A binder for Imm1, an immunity protein from Nocardioides, faced a mixed chemical problem. The site set acidic side chains beside exposed aromatic and aliphatic groups, so covering its nonpolar patches risked burying charges and backbone groups that need partners.

The target sequence, possibly a single domain of the protein: MLGVLVAAAMTAGITDDGADGLPELSEAQISAAREQGVIIEVDHDRGPVDEAMAARLLAAAHVRGDPKRHQVLAVSRGAFRYAQDEDAARSDDAWLVAVSNVAAICFGGDLCPHPPDLGTEVVALTADTLDPIGDYWVFPSSD

The starting binder, 63 residues long: SELEEKVEKAAEEFIEYLKKENIKRDLSEKSIKKIFKRHQEIQLRNMEKGKSYYQSFNPYLFR

Predicted structure:
Amino acid sequence: MLGVLVAAAMTAGITDDGADGLPELSEAQISAAREQGVIIEVDHDRGPVDEAMAARLLAAAHVRGDPKRHQVLAVSRGAFRYAQDEDAARSDDAWLVAVSNVAAICFGGDLCPHPPDLGTEVVALTADTLDPIGDYWVFPSSD
Amino acid sequence: SELEEKVEKAAEEFIEYLKKENIKRDLSEKSIKKIFKRHQEIQLRNMEKGKSYYQSFNPYLFR
Repeated sequence: MLGVLVAAAMTAGITDDGADGLPELSEAQISAAREQGVIIEVDHDRGPVDEAMAARLLAAAHVRGDPKRHQVLAVSRGAFRYAQDEDAARSDDAWLVAVSNVAAICFGGDLCPHPPDLGTEVVALTADTLDPIGDYWVFPSSD
Repeated sequence: SELEEKVEKAAEEFIEYLKKENIKRDLSEKSIKKIFKRHQEIQLRNMEKGKSYYQSFNPYLFR
């Protein structure tokens, strides 16, 4: 009988959707950076990131909201900078981590009258120290 | 101006949020406010264009 116990063994030893690496940032995730004055240059030679590394990157990203709802959608490696802010941190070798279901926070009340409840945040982390140095958000553009 | 006053209040709220959450940065409060106000300008410009929604600040990103 391979009922619930087989499912439990499969989920305990192997992730439910397979142990394949996470995809790189999608074209939509990359193009959103440009709209926000963020320059990224993805290094496609790095190969996929496994779930253990994704979990480390998620913890280092310090995203807001319910941790049980956060999901790493994609990971890339490459350069990150803000195009117009020489005082902002930058890296030639960063992790770029897309996390869904991140809780938005906005300051100043009237300046953000309709903040989104949740969004996808892409966080840049230095590859050597996993320090967050920048981010941008992926917004729906269907309208 | 009224807009400048609202942006300054938002920056003060952000500074208090950092203190409340014990989030420490290598930057002075003056520098943090400057960066925050620049991000507010980007958000307002995005709203004007109708392309983007208001963006959250990840408080660990001020380096």

Two binder helices met the target's F107 and L111, while a C-terminal loop ran past the target's I105, W137 and D135. Every structure and binding change described here came from computer prediction, not from laboratory measurement. Each variant was compared with the baseline, the best design up to that point.

## Variant 1: the C-terminal loop

Computationally, the binder carrying S52I/Y54M/S56H/F57V bound more favorably than the starting design. The binder's H56 gave up serine's hydrogen bonds but reached the target's P115 and F139, while still covering A104, I105 and W137. Where the binder's F57 had only grazed the target's I105, V57 paired backbone to backbone with it and packed against F107. Valine favors extended backbones, which may have helped.

The binder's M54 lost tyrosine's contacts with the target's C112 and P113, and position 52 still only brushed the target's E35. No substitution could be credited alone, and all four entered the baseline.

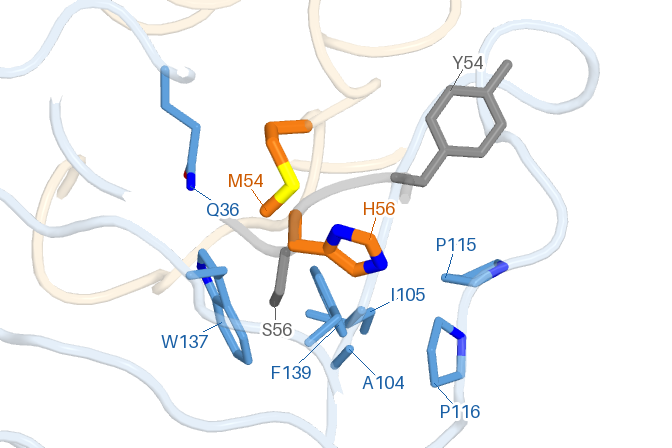
S56H and Y54M near the target's A104, I105, W137 and F139, with old side chains gray, new ones orange and target residues blue. Only one of the repeated predictions is pictured each time, with dashes for its possible hydrogen bonds; only those that persist from model to model count as bonds in the text.

## Variant 2: helix 2 and the loop

If the binder underwent L44F/V57M/Y60N, its complex was predicted to form less readily. The binder's F44 lost leucine's contact with the target's L111, and M57 lost the backbone pairing with the target's I105. The binder's N60 added a hydrogen bond to the backbone of the target's H62, apparently too little to compensate. The baseline stayed.

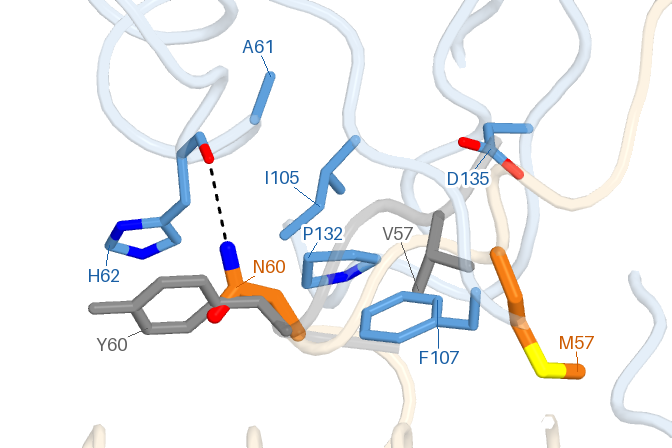
Y60N and V57M with the target's H62, I105, F107 and D135.

## Variant 3: helix 1 and position 54

A10Y/Y17W/M54P was a large predicted loss for binding. No reliable pose emerged, so only the old contacts offered clues. The binder's A10 and Y17 had both rested on the target's F107, and larger rings may have crowded it. Binder position 54 had no lasting contact to lose, though proline could have constrained the loop.

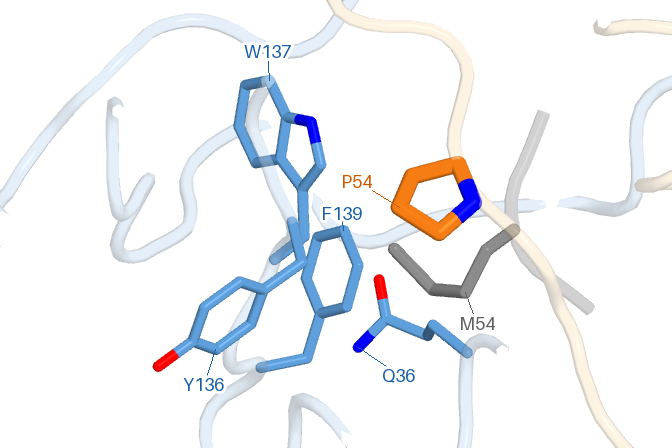
M54P, laid onto the baseline pose, near the target's Q36, W137 and F139.

## Variant 4: positions 17, 54 and 58

It seemed that Y17L/M54H/N58R left predicted affinity much lower, with the binder's placement uncertain. The binder's N58 had hydrogen-bonded to the target's E121 and A61 backbone. Arginine could complement glutamate in charge, but was perhaps too long for that arrangement. Leucine at binder position 17 also removed the hydroxyl available to the target's R64.

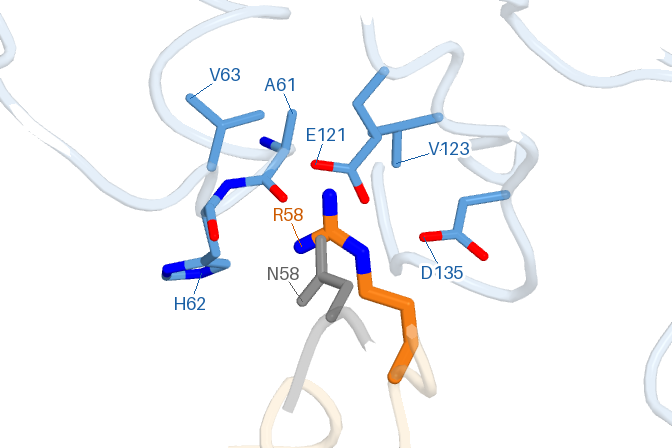
N58R, laid onto the baseline pose, among the target's A61, H62, E121 and V123.

## Variant 5: helix 2 and position 61

With F36M/H39R/N46D/L61I installed, the design was expected to be an inferior binder. The binder's R39 traded packing on the target's Y82 for a salt bridge to D135. Meanwhile, its M36 lost the target's F107, its D46 lost a hydrogen bond to the target's Q84, and its I61 covered less of the target's P132–D135 stretch. One new ion pair apparently could not offset these losses, and the baseline was kept.

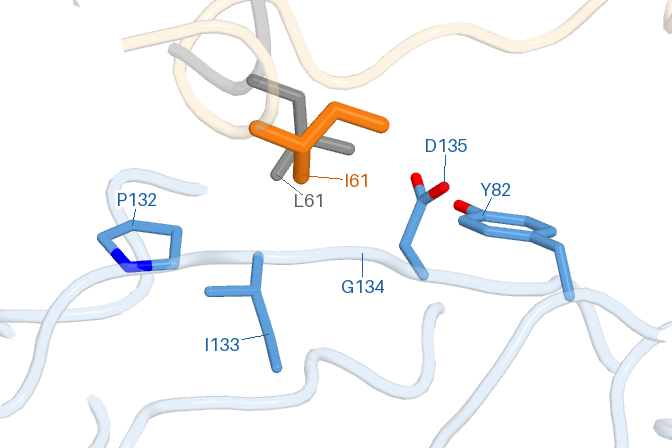
L61I beside the target's P132, I133, G134 and D135.

## Variant 6: both helices and position 58

Basically, K6W/A10W/F36V/N58F pushed predicted binding sharply downward, leaving no dependable pose. Tryptophan could not reproduce the salt bridge from the binder's K6 to the target's D110, nor phenylalanine the side-chain hydrogen bonding of the binder's N58. Around the target's F107, one binder residue grew and another shrank. Any of these changes could have been responsible.

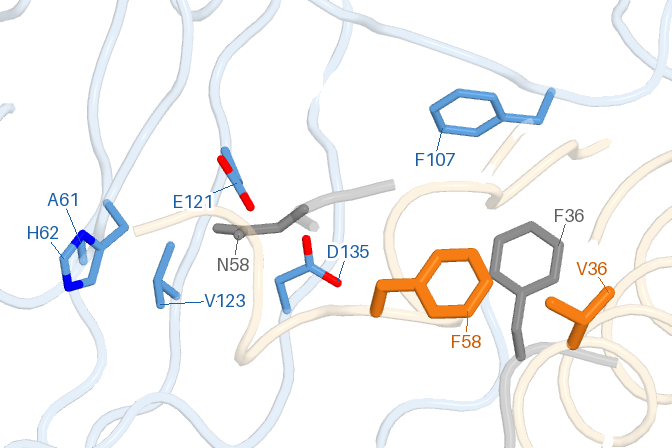
N58F and F36V, laid onto the baseline pose, with the target's H62, F107 and E121.

## Variant 7: two positions on each helix

Computationally, the binder carrying A10L/E13V/R38Y/I42V bound far less favorably than the baseline and could not be placed with confidence. The binder's E13 had hydrogen-bonded to the target's G108 backbone, which a valine side chain cannot do. Its R38 had formed a salt bridge with the target's D85, and its I42 had packed on Q84 and D85. Blame could not be apportioned, although this was the third poor result involving a larger residue at binder position 10.

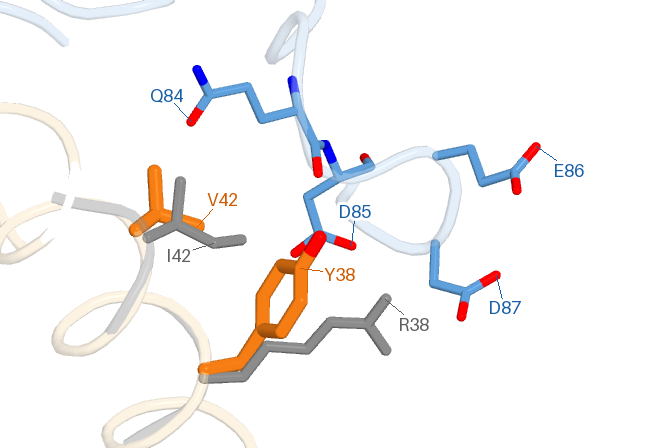
R38Y and I42V, laid onto the baseline pose, near the target's Q84, D85, E86 and D87.

## Variant 8: positions 13, 14, 38 and 61

If the binder underwent E13D/F14Y/R38E/L61T, its complex was expected to form far less readily. The pose was again unreliable. The binder's E38 put a negative charge where arginine had paired with the target's D85, plausibly causing repulsion. Its shorter D13 may have fallen short of the target's G108, while Y14 and T61 added hydroxyls where nonpolar side chains had packed.

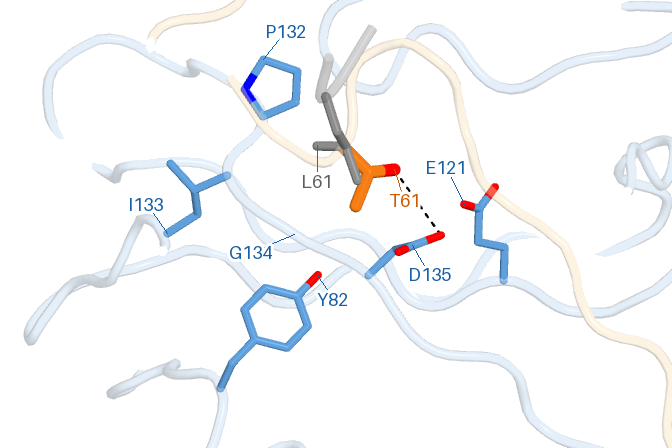
L61T with the target's Y82, P132, I133, G134 and D135.

## Variant 9: positions 17, 56 and 57

Y17E/H56F/V57F was a loss for modelled binding. The binder's F56 kept all of histidine's partners and added the target's C106, but F57 lost both the pairing with the target's I105 and the packing on F107. The binder's E17 still touched those two residues, without tyrosine's hydrogen bond to the target's R64. As in variant 2, replacing valine coincided with losing the backbone pairing, suggesting that it supported the loop's shape.

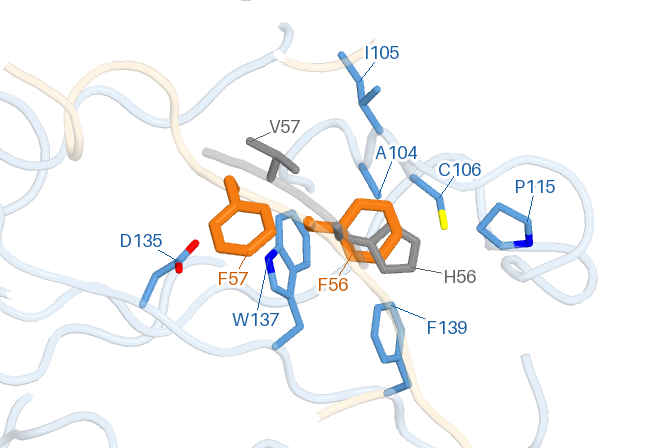
H56F and V57F near the target's A104, I105, C106 and W137.

## Variant 10: rings in the loop

M54W/H56W/Y60H appeared to leave computed affinity lower. The binder's W54 reached the target's F139 and its H60 stayed on the target's H62, but W56 retained only the target's I105 and W137. The binder's A10 and V57 also slipped off the target's F107. The extra bulk may have disturbed the loop's seating, and the baseline stood.

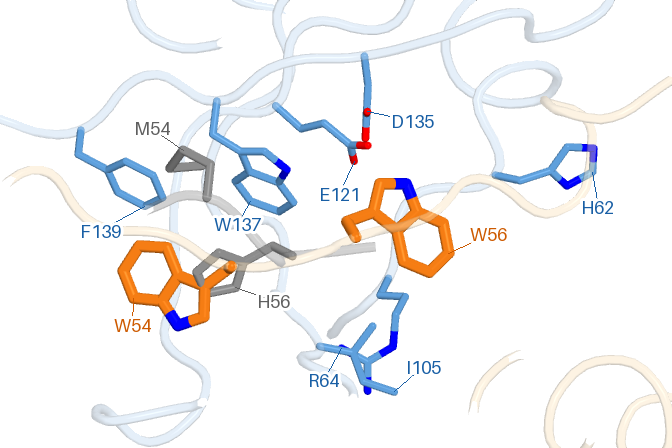
H56W and M54W with the target's I105, W137 and F139.

## Variant 11: two glutamines

With Q40L/Q55P installed, the design was predicted to be a superior binder. The binder's P55 packed against the target's C106, which glutamine had only skimmed. Its L40 lightly touched the target's L111, where Q40 had by then held no stable contact. Nonpolar groups plausibly suited this patch, and proline may have steadied the loop. Nearby contacts were both gained and lost, and the two substitutions joined the baseline together.

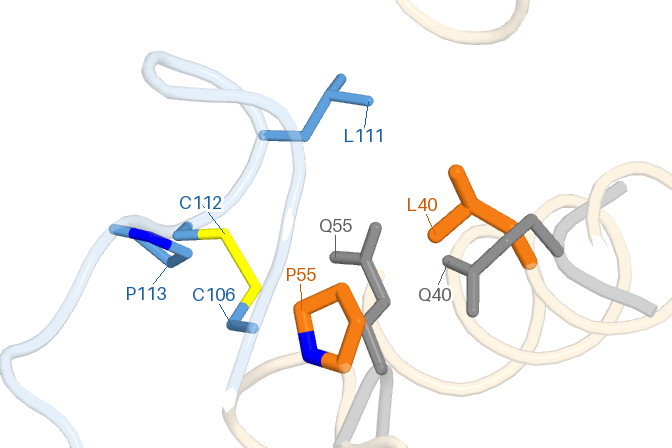
Q55P and Q40L beside the target's C106, L111, C112 and P113.

## Variant 12: positions 44 and 52

Basically, L44M/I52K pushed expected binding downward. The binder's M44 preserved the contact with the target's L111. Its I52, which in this baseline lay against the target's Q36 and F139, became a lysine with no lasting partner. That lost packing was the likelier cause, and a new hydrogen bond from the binder's H56 to the target's I105 backbone did not rescue the variant.

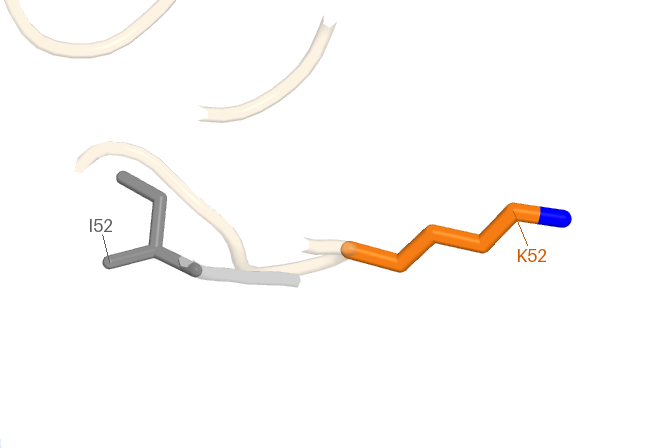
I52K, with the old binder laid onto the new pose and no target residue close enough to draw.

## Variant 13: three aromatic residues

Computationally, the binder carrying F14W/F36Y/Y53N bound much less favorably than the baseline, and its position was unresolved. The binder's F14 and F36 had both packed on the target's F107, where added bulk or polarity may have been unwelcome. Asparagine also removed the binder's Y53 ring from the target's H114 and F139.

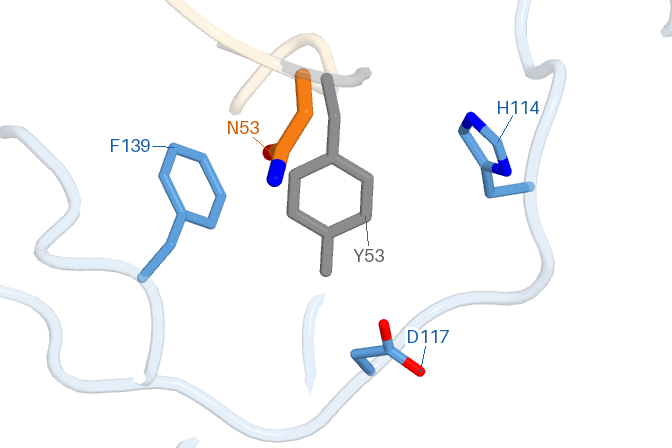
Y53N, laid onto the baseline pose, near the target's H114, D117 and F139.

## Variant 14: positions 38 and 56

If the binder underwent R38H/H56Y, its complex was predicted to form much less readily. The binder's H38 lost the salt bridge to the target's D85 and found no replacement. Its Y56 left the target's A104 and W137 and merely grazed D135. Two separate footholds thus disappeared, which could account for the size of the drop.

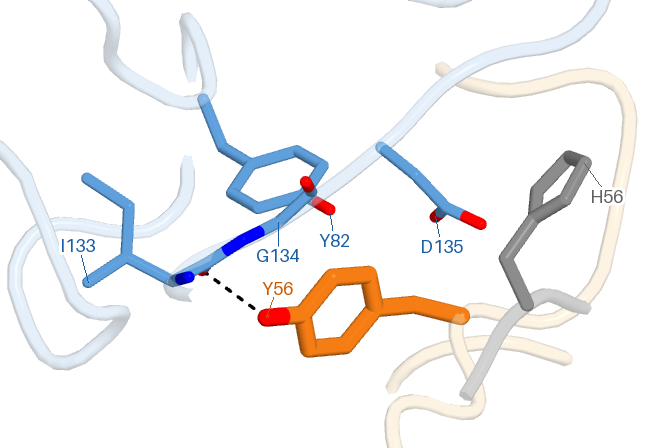
H56Y, with the old binder laid onto the new pose, near the target's Y82, I133, G134 and D135.

## Variant 15: positions 45 and 52

R45L/I52P was a computed loss for binding. The binder's L45 gave up only a faint contact with the target's Q84, while P52 kept the target's F139 but lost Q36. Together with variant 12, this hinted that isoleucine fitted here better than its replacements, although such small contact changes explained little.

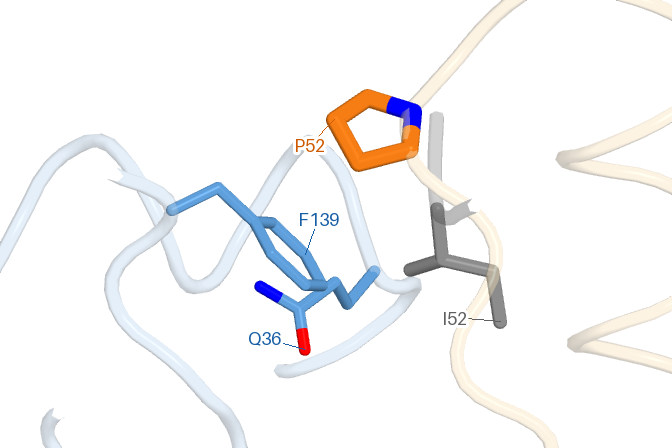
I52P beside the target's Q36 and F139.

## Variant 16: positions 38, 39 and 61

It seemed that R38Y/H39K/L61A left predicted affinity much higher. The binder's Y38 exchanged the salt bridge to the target's D85 for hydrogen bonds to the G37 and Q84 backbones, packing against both residues and Y82. The binder's K39, replacing a loosely engaged histidine, formed a salt bridge with the target's D135 and hydrogen bonds to its backbone and to Y82. The binder's smaller A61 released the target's P132 and I133 but kept G134 and D135, perhaps making room for the lysine.

R38Y had also appeared in variant 7, and a positive charge at binder position 39 in variant 5, both with poor predictions, so their value probably depended on the accompanying substitutions. All three changes entered the baseline.

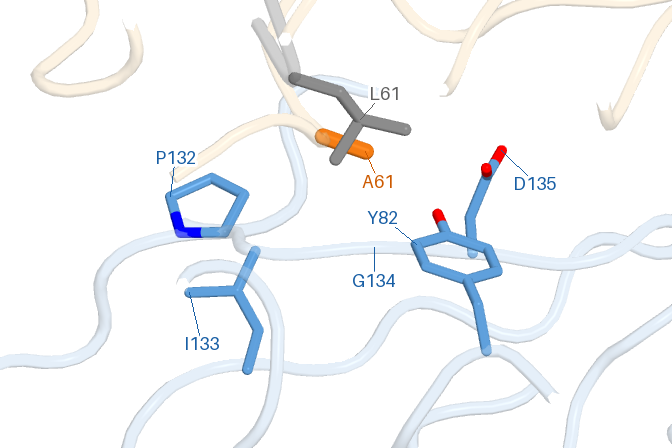
L61A with the target's Y82, P132, I133, G134 and D135.

## Variant 17: positions 11 and 53

With A11V/Y53I installed, the design was modelled as an inferior binder. Binder position 11 had no persistent target contact before or after. Its Y53 had packed on the target's F139, whereas I53 only brushed that ring and a few neighbors. Other contacts shifted in both directions, but a flat aromatic face may have suited F139 better. The baseline stayed.

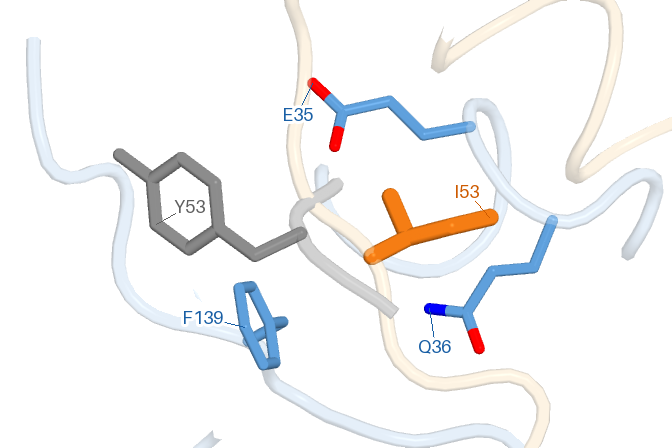
Y53I, with the old binder laid onto the new pose, near the target's E35, Q36 and F139.

## What the predictions favored

Variant 16 was the best design overall, carrying R38Y/H39K/Q40L/S52I/Y54M/Q55P/S56H/F57V/L61A. Its interface was modelled with confidence, and its predicted binding was far better than the starting design's.

The final binder sequence: SELEEKVEKAAEEFIEYLKKENIKRDLSEKSIKKIFKYKLEIQLRNMEKGKIYMPHVNPYAFR

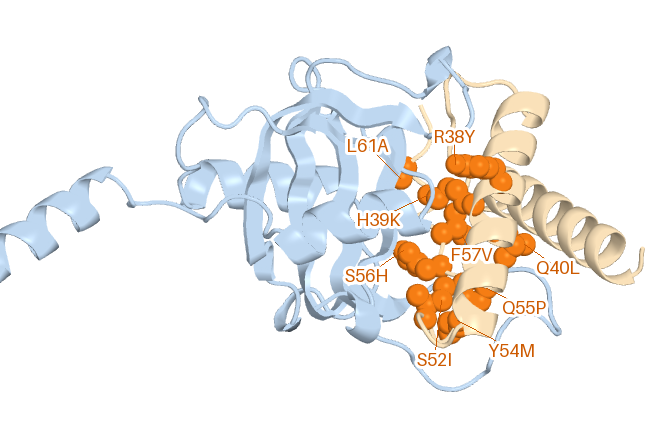
The final complex, with the target pale blue, the binder pale orange and side chains that differ from the start as orange spheres.

No substitution was tested alone, so these preferences remained inferences. Around the target's F107, the predictions favored the binder's aromatic F14, Y17 and F36, with a small residue at position 10. In the binder's loop, they favored nonpolar I52 and aromatic Y53 against the target's F139, P55 on its C106, H56 on its A104 and W137, and β-branched V57 pairing with its I105 backbone.

The favored polar contacts ran from the binder's K6 to the target's D110, from E13 to the G108 backbone, and from a compact N58 to E121. Near the target's Y82 and D135, the predictions favored the binder's Y38 and K39 together with a small A61. They disfavored combinations that enlarged binder positions 10, 14 or 56–58, altered F36, put an acid at position 38, or removed a polar contact without supplying another.